# Fitting an antibody Fv to the helices and loop of Spo0E

The site on the sporulation protein Spo0E from Paenibacillus posed a mixed chemical problem. Its helices placed charged and polar side chains beside aliphatic ones, while the connecting loop offered exposed backbone and a phenylalanine ring. A binder had to cover the nonpolar surface without leaving buried polar groups unpaired.

Target sequence: MHYTQERDSVREVSVIDSLEHKINELRKKLTEIVQIKGGFADEEVIRISQQLDTYIVQMQSRQEKRKNQ

Starting Fv: VH: EVQLVQSGAEVKKPGESLKISCKGSGYTSTRLLIGWVRQMPGKGLEWMGIIDENAYIIRYSPSFQGQVTISADKSITTAYLQWSSLKASDTAMYYCAREKNFYEPRLEYWGQGTLVTVSS VL: DIVMTQTPLSSPVTLGQPASISCRSSQSLQSSEDNDILSWLQQRPGQPPRLLIYKASNRHSGVPDRFSGSGAGTDFTLKISRVEAEDVGVYYCMQGLRLPYTFGGGTKVEIK

The predicted pose of the binder on its target:
Amino acid sequence: MHYTQERDSVREVSVIDSLEHKINELRKKLTEIVQIKGGFADEEVIRISQQLDTYIVQMQSRQEKRKNQ
Amino acid sequence: EVQLVQSGAEVKKPGESLKISCKGSGYTSTRLLIGWVRQMPGKGLEWMGIIDENAYIIRYSPSFQGQVTISADKSITTAYLQWSSLKASDTAMYYCAREKNFYEPRLEYWGQGTLVTVSS
Amino acid sequence: DIVMTQTPLSSPVTLGQPASISCRSSQSLQSSEDNDILSWLQQRPGQPPRLLIYKASNRHSGVPDRFSGSGAGTDFTLKISRVEAEDVGVYYCMQGLRLPYTFGGGTKVEIK
């Protein structure tokens, strides 16, 4: 029980770290694309922004669950 | 019901600093996308800039770049507009507005405005 | 920057008669999603602006159907089919396609 809970906790931290990295990559990409396109009303900007929002929701949800454990 | 509540009117002297706020409530979305609009007395609307807290993007109209600082604190759903040294020409009504749709700006929700008066 | 030009500057209208406001942009407002990123705002005396029309022709929730938007590309029109006393104010078009977002100069609608 103790070892299983610690192993799951370490794995969850690794997942959160991976999500955080992906979020940062998407933020950088979005900043660049918005500058190239000159605004938000663009298919590529929209796609990247929607991806970013998805990962942010996943990370926040996992952080909330871990915080409540 | 989405609401944007701005800080109260300000009377300032040239050279003073100022930070005004725009606090949102009633959101179903966690995305904080707030624009600022200036209206000088008897004049039209001027877009000043926008902040997208989720994307860490802040963009200014060229006319306001370097003149103001836009920031936010997402933990309290609040956006800010800030001057380090006010000028008499900064006398105006300042509105915040929220975008409902990330990629098609509409300025759907508006704050009540903050009147800033800068005079000797 | 995309320049937005509104005409007329002032539109005095007899109560119950139509009003028409023109907005022209210096470049096309059509997005890659085939929408025209053009909004119309109303500012009644002493009030903040409020949204009337988005994407050129879509009426915002709670806006009376006497307000309609039309046009595409660079030429857009806001029409009020029968002007009422509460319609007095200044109307602005706004483009949201390119940063910086830009407004038209405004059209004052008043009852003569």
């Amino acid at each position: 029980m103790h070892y299983t809970q610690e192993r799951d906790s370490v794995r969850e931290v690794s997942v959160i770290d991976s999500l955080e990295h992906k979020i940062n990559e998407l933020r950088k990409k979005l900043t660049e694309i918005v500058q190239i396109k000159g605004g938000f009303a663009d298919e590529e900007v929209i796609r990247i922004s929607q991806q970013l929002d998805t990962y942010i929701v996943q990370m926040q949800s996992r952080q909330e669950k871990r915080k409540n454990q | 019901e989405v609401q944007l509540v701005q800080s109260g009117a300000e009377v300032k002297k040239p050279g003073e600093s100022l930070k005004i706020s725009c606090k949102g409530s009633g959101y179903t979305s966690t995305r904080l996308l707030i624009g600022w609009v200036r209206q000088m007395p008897g004049k039209g609307l001027e877009w000043m800039g926008i902040i997208d807290e989720n994307a860490y993007i802040i963009r200014y109209s060229p006319s306001f770049q370097g003149q103001v600082t836009i920031s936010a604190d997402k933990s309290i759903t609040t956006a800010y507009l800030q001057w380090s040294s006010l000028k008499a020409s900064d006398t105006a009504m300042y509105y915040c507005a929220r975008e409902k749709n990330f990629y098609e700006p509409r300025l759907e929700y508006w704050g009540q405005g903050t009147l800033v008066t800068v005079s000797s | 920057d995309i320049v937005m030009t509104q005409t007329p500057l002032s539109s005095p209208v007899t109560l119950g008669q139509p009003a028409s406001i023109s907005c022209r942009s210096s470049q096309s407002l059509q997005s890659s999603e085939d929408n025209d990123i053009l909004s119309w705002l109303q500012q009644r005396p002493g009030q903040p602006p409020r949204l009337l029309i988005y994407k050129a022709s879509n009426r915002h929730s709670g806006v009376p159907d006497r307000f309609s938007g039309s046009g595409a590309g660079t030429d857009f029109t806001l029409k009020i089919s029968r002007v009422e006393a509460e319609d007095v104010g200044v109307y602005y078009c706004m483009q949201g396609l390119r940063l910086p977002y830009t407004f038209g100069g405004g059209t004052k609608v008043e009852i003569k």

All structures and binding changes here were computed predictions, and none was checked by measurement. Numbering runs sequentially along each chain and follows no antibody scheme. Binder residues carry the label VH or VL, and residues without one belong to the target.

In the starting model, VH Arg31 formed a salt bridge with Asp53, and VH Tyr56 hydrogen-bonded to Arg27. VH Ile50, VH Ile57 and VH Phe102 gathered around Phe40, while VL lay along the stretch from Lys37 to Glu43. This Fv was the initial working design, meaning the best so far, against which each step was compared.

## Step 1: VL R98Y and VL L99I

Under VL R98Y and VL L99I, the predicted interface became much weaker. In CDR-L3, VL Arg98 had hydrogen-bonded to the Lys37 backbone, and VL Leu99 had rested on Gly38 and Gly39, sharing a main-chain hydrogen bond with Gly38. The variant could not be placed reliably. A disturbed hold on the target loop was plausible, but neither mutation could be blamed alone.

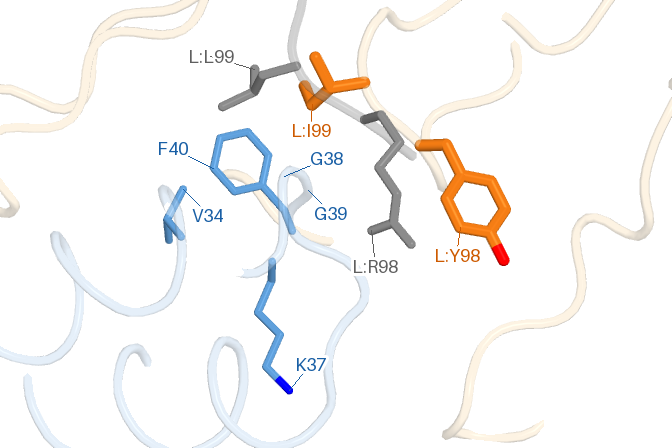
VL R98Y and VL L99I near Lys37, Gly38, Gly39 and Phe40, with old side chains gray, new ones orange and target residues blue. Throughout, dashed lines are the polar contacts of just the one model drawn; the description keeps to bonds found in a majority of the models.

## Step 2: VL L97P

VL L97P made predicted binding much weaker. VL Leu97 had only grazed Gly38, Gly39 and Ala41, and the mutant gave no trustworthy complex. Proline removes a backbone NH and restricts the chain, so it may have distorted CDR-L3 beside the residues holding the target loop.

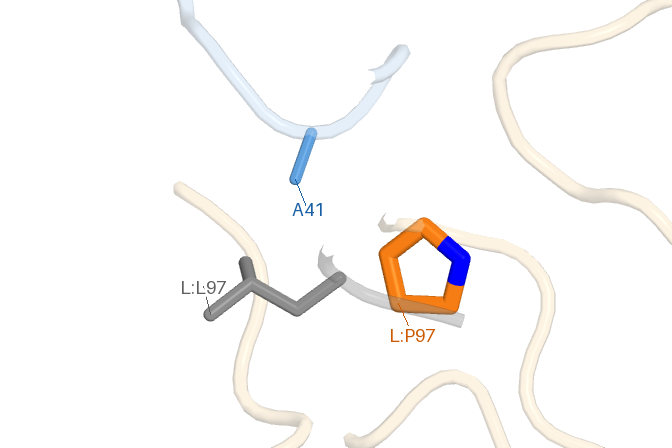
VL L97P beside target Ala41.

## Step 3: VH F102L and VL L97Y

With VH F102L and VL L97Y, the Fv was predicted to bind more loosely. VH Phe102 in CDR-H3 had packed against Phe40 and Ser49, whereas VL Leu97 was peripheral. The new binding geometry was uncertain. Lost aromatic packing or crowding in CDR-L3 could each have contributed.

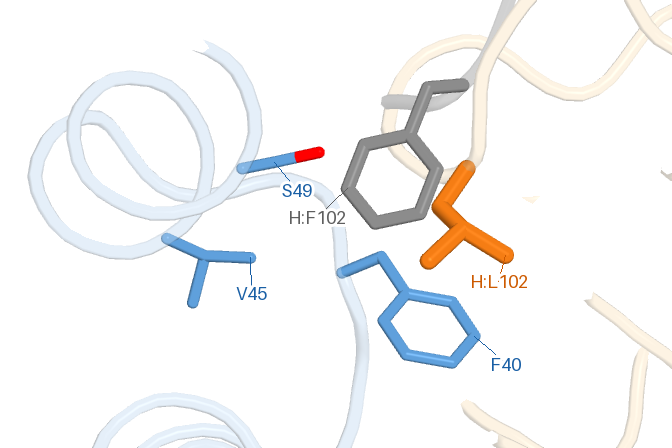
VH F102L with target Phe40, Val45 and Ser49.

## Step 4: VL Y101W

VL Y101W was introduced in CDR-L3, and the computed outcome was a large decline in binding. VL Tyr101 had made only glancing contact with Phe40. No dependable pose emerged for the mutant, so one could only infer that the larger indole did not fit the available space.

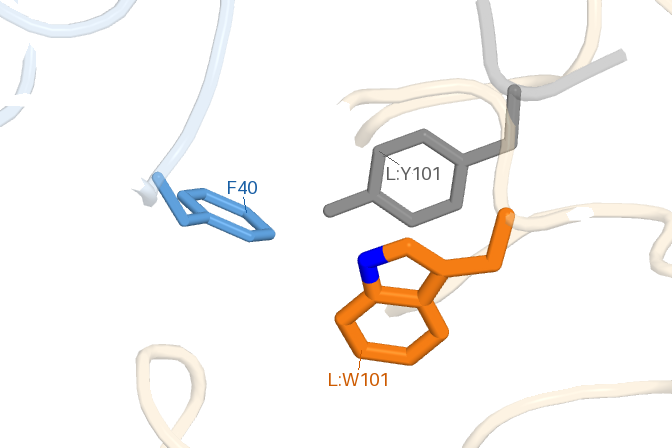
VL Y101W beside target Phe40.

## Step 5: VH A55I

VH A55I was flagged as probably looser in predicted binding than the working design. VH Ala55 in CDR-H2 had sat just within reach of Arg27, Leu30, Thr31 and Leu52. A branched side chain may have been too bulky so near the helices, although the mutant model was too uncertain to show this.

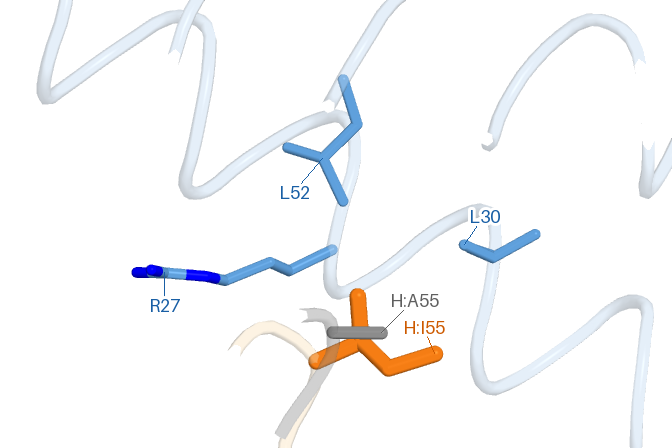
VH A55I facing target Arg27, Leu30 and Leu52.

## Step 6: VH R59L

Modelled binding deteriorated after VH R59L. VH Arg59 in CDR-H2 had leaned on Gln35. Leucine is shorter and nonpolar, and perhaps suited this polar edge less well, but without a reliable structure the cause stayed open.

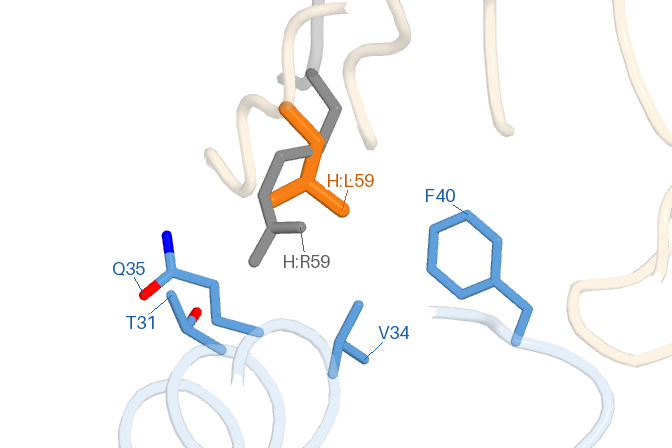
VH R59L with target Thr31, Val34, Gln35 and Phe40.

## Step 7: VH A55M

Under VH A55M, the interface was predicted to weaken. Where alanine had hardly made contact, VH Met55 packed against Leu30, Leu52 and Asp53, and VH Phe102 also reached Leu30. However, VH Arg31 lost its hydrogen bond to Ser49, and VH Asn54 came off Ile56. Filling this space apparently displaced useful neighbors. The starting Fv remained the working design.

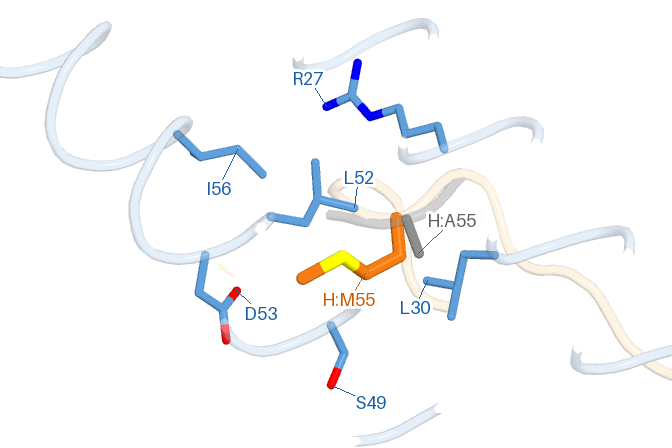
VH A55M among target Leu30, Ser49, Leu52, Asp53 and Ile56.

## Step 8: VH N54D

VH N54D made predicted binding stronger. Like the asparagine before it, this CDR-H2 aspartate bonded to Arg27 through its backbone and lay against Ile56. Nearby, VH Thr30 gained a hydrogen bond to Asp53 and VH Arg31 gained one to the Ser49 backbone, while VH Phe102 left Ser49. The negative charge may have complemented Arg27 and helped CDR-H1 settle without adding bulk. The mutation entered the working design.

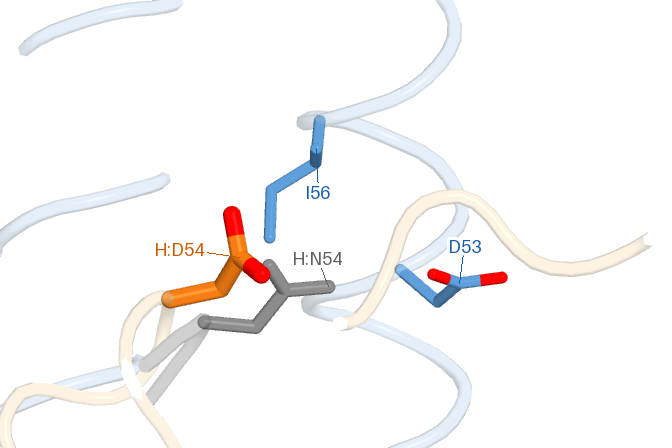
VH N54D near target Asp53 and Ile56.

## Step 9: VH A55I

With VH A55I, now next to VH Asp54, the Fv was predicted to bind far more loosely. The alanine had still only brushed Arg27, Leu30, Thr31 and Leu52, and isoleucine again left the complex unresolved. Together with the methionine result, this suggested that the position needed a small residue.

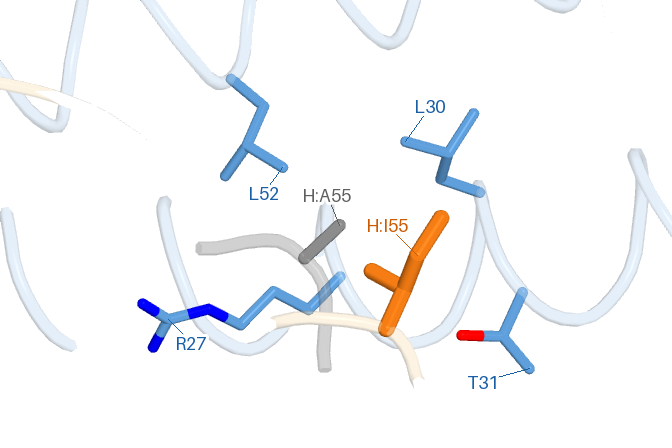
VH A55I with target Arg27, Leu30, Thr31 and Leu52.

## Step 10: VH I50F

VH I50F was made in CDR-H2, and the predicted outcome was a decline. Both side chains packed against Phe40, so the ring found no new partner, and the hydrogen bond from VH Thr30 to Asp53 disappeared. Extra volume at Phe40 may have shifted the Fv enough to disturb that bond.

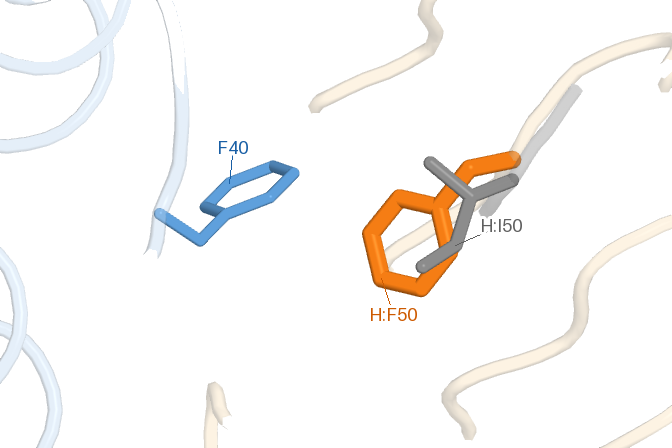
VH I50F against target Phe40.

## Step 11: VH T30I

The prediction flagged VH T30I as probably looser than the working design. VH Thr30 in CDR-H1 had hydrogen-bonded to Asp53 and touched Val57 and Gln60. Isoleucine, lacking the hydroxyl, instead lay across Asp53, Ile56, Val57 and Gln60. VH Arg31 picked up a salt bridge to Asp53, and VH Phe102 met Val45 and Ser49. In this background, those gains apparently did not repay the lost hydrogen bond.

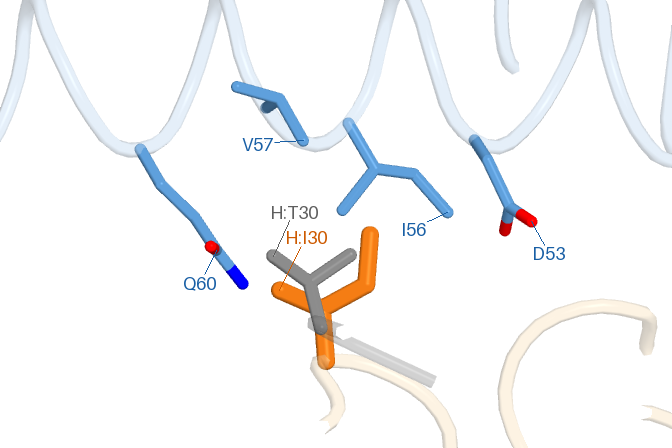
VH T30I with target Asp53, Ile56, Val57 and Gln60.

## Step 12: VL G96V

Computed binding deteriorated after VL G96V. Glycine and valine alike scarcely reached Ala41, while VH Phe102 gained packing on Ser49 and VH Tyr103 on Gln50. These contacts did not explain the decline. CDR-L3 may have depended on glycine's small size or backbone freedom.

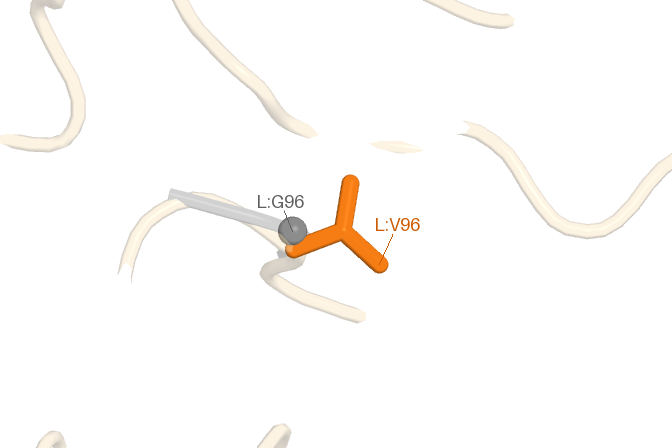
VL G96V, with no target residue near enough to draw.

## Step 13: VL L99F

Under VL L99F, the modelled interface became stronger. In the working design, VL Leu99 had covered Gly39 and Phe40. VL Phe99 covered Gly38 as well and preserved the main-chain hydrogen bond to it. Glycines leave their peptide backbone accessible, which probably suited a broad, flat ring. The mutation was carried forward with VH N54D.

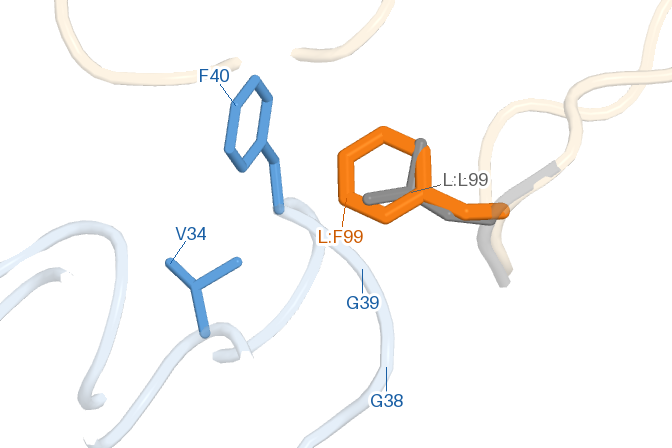
VL L99F beside target Val34, Gly38, Gly39 and Phe40.

## Step 14: VH P105L

VH P105L made predicted binding weaker. VH Pro105 in CDR-H3 had rested on Ala41, whereas leucine held no lasting contact. VH Phe102 moved from Asp53 to Phe40 and Ser49, VH Tyr103 left Leu30, and VH Arg31 traded its bond to the Ser49 backbone for a salt bridge with Asp53. Such widespread changes suggested that proline helped set the shape of CDR-H3.

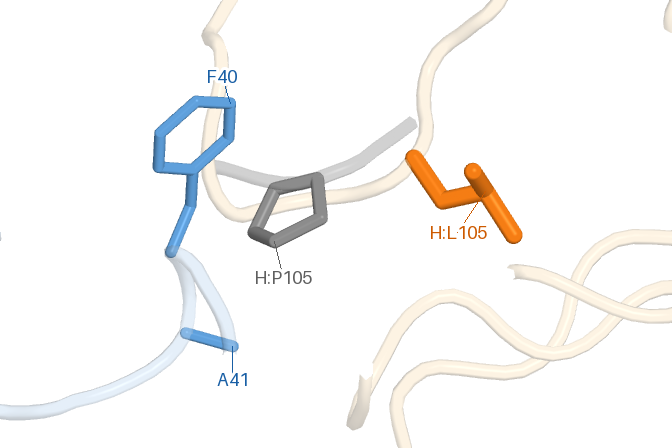
VH P105L near target Phe40 and Ala41.

## Step 15: VH R59M and VH F102Y

With VH R59M and VH F102Y, the Fv was predicted to bind more tightly. By then VH Arg59 only skimmed Thr31, Val34 and Gln35, and methionine made no persistent contact. VH Phe102 had been lying on Gln50 and Asp53, but VH Tyr102 sat among Leu30, Phe40, Val45 and Ser49. VH Arg31 gained packing and a salt bridge with Asp53, and VH Leu33 reached Phe40. Meanwhile, VH Ile57 left Phe40, and VH Tyr103 left both Leu30 and Phe40.

Seating the ring in a more hydrophobic patch was a plausible source of the gain, although neither mutation was tested alone. Both joined the working design.

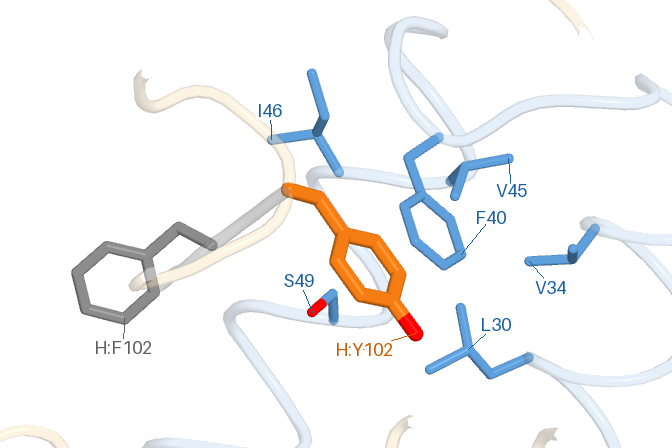
VH F102Y, with the old binder laid onto the new pose, among target Leu30, Phe40, Val45 and Ser49.

## Step 16: VH Y56D

VH Y56D was introduced in CDR-H2, and the computed outcome was a decline. VH Tyr56 had both hydrogen-bonded to Arg27 and packed along it, while aspartate hardly reached Arg27 or Thr31. Across the interface, VL Ser31 lost contact with Ala41, and VL Arg98 lost its bond to the Lys37 backbone. A complementary charge seemed a poor substitute for tyrosine's reach and surface.

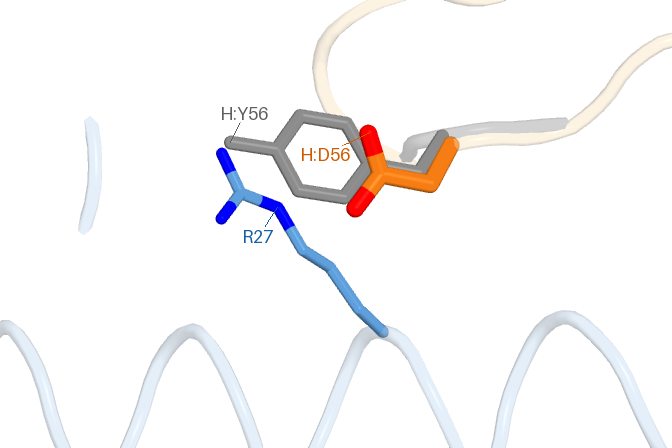
VH Y56D beside target Arg27.

## Step 17: VH T30I

On this background, VH T30I was flagged as probably indistinguishable from the working design in predicted binding. Threonine had hydrogen-bonded to Asp53 and touched Ile56, whereas isoleucine packed against Asp53, Ile56 and Val57. Unlike in step 11, the exchange came out about even, perhaps because the surrounding interface had rearranged. VH Thr30 was retained.

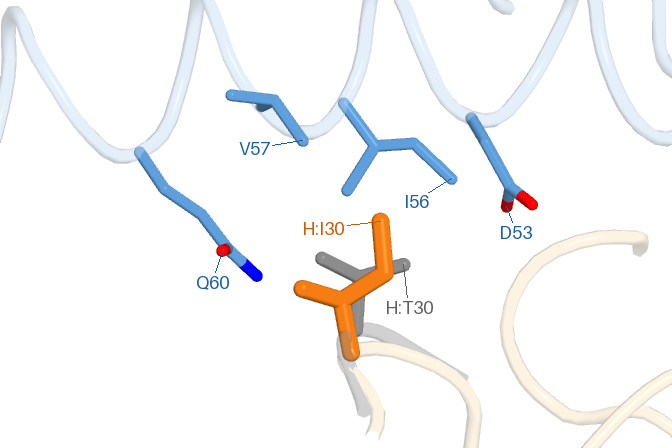
VH T30I alongside target Asp53, Ile56, Val57 and Gln60.

## Step 18: VH Y102L and VL F99N

After VH Y102L and VL F99N, predicted binding deteriorated sharply. VH Leu102 kept Phe40 but gave up Leu30, Val45 and Ser49. VL Asn99 retained neither the Gly38 hydrogen bond nor the packing along the target loop. VH Met59 reached Phe40, but VH Leu33 and VH Ile50 withdrew from it, and VH Thr30 lost its bond to Asp53. Removing both rings appeared to dismantle the cluster around Phe40, though their separate shares were unknown.

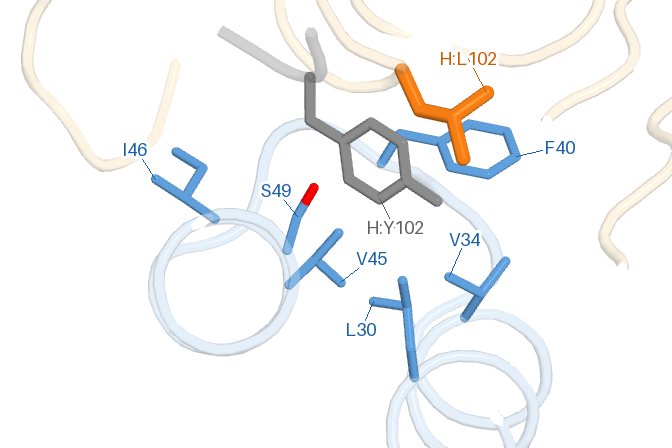
VH Y102L with target Leu30, Phe40, Val45 and Ser49.

## The resulting design

The best design overall came from step 15 and carried VH N54D, VH R59M, VH F102Y and VL L99F. It was predicted to bind far better than the start, and its interface was modelled with confidence.

Final Fv: VH: EVQLVQSGAEVKKPGESLKISCKGSGYTSTRLLIGWVRQMPGKGLEWMGIIDEDAYIIMYSPSFQGQVTISADKSITTAYLQWSSLKASDTAMYYCAREKNYYEPRLEYWGQGTLVTVSS VL: DIVMTQTPLSSPVTLGQPASISCRSSQSLQSSEDNDILSWLQQRPGQPPRLLIYKASNRHSGVPDRFSGSGAGTDFTLKISRVEAEDVGVYYCMQGLRFPYTFGGGTKVEIK

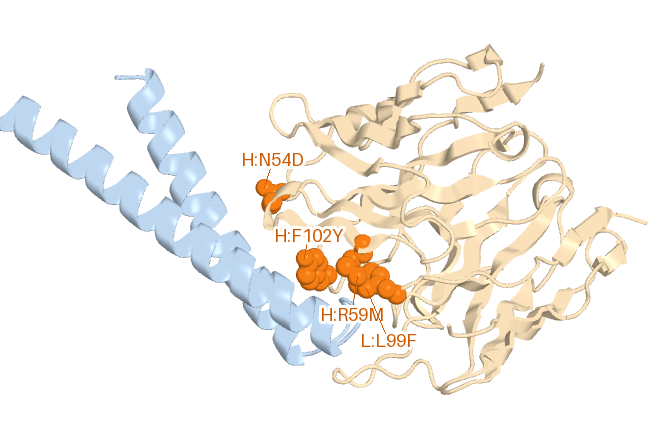
The whole final complex, with the target pale blue, the binder pale orange and side chains that differ from the start as orange spheres.

## What this target wants from a binder

The predictions favored a hydrophobic enclosure for Phe40, built from aliphatic VH Leu33 and VH Ile50 and aromatic VH Tyr102 and VL Phe99. The evidence for VL Phe99 was direct, while VH Tyr102 arrived together with VH Met59. Around this core, VH Ile57 covered Leu30, Thr31 and Val34, and VH Tyr103 covered Ile46 and Gln50. VL Arg98, VL Phe99 and VL Ser32 hydrogen-bonded to the target backbone.

On the helices, the models preferred polar partners that also fitted in shape: VH Asp54 and VH Tyr56 for Arg27, and VH Arg31 for Ser49 and Asp53. The hydroxyl of VH Thr30 seemed useful in one background and dispensable in another.

The predictions argued against extra bulk at VH Ala55, VH Ile50, VL Gly96 and VL Tyr101, and against trading VH Tyr56 for aspartate. They also disfavored leucine at VH position 59 or in place of VH Pro105, and proline at VL position 97. Residues that hardly met the target were often costly to change, and added contacts alone did not ensure stronger predicted binding.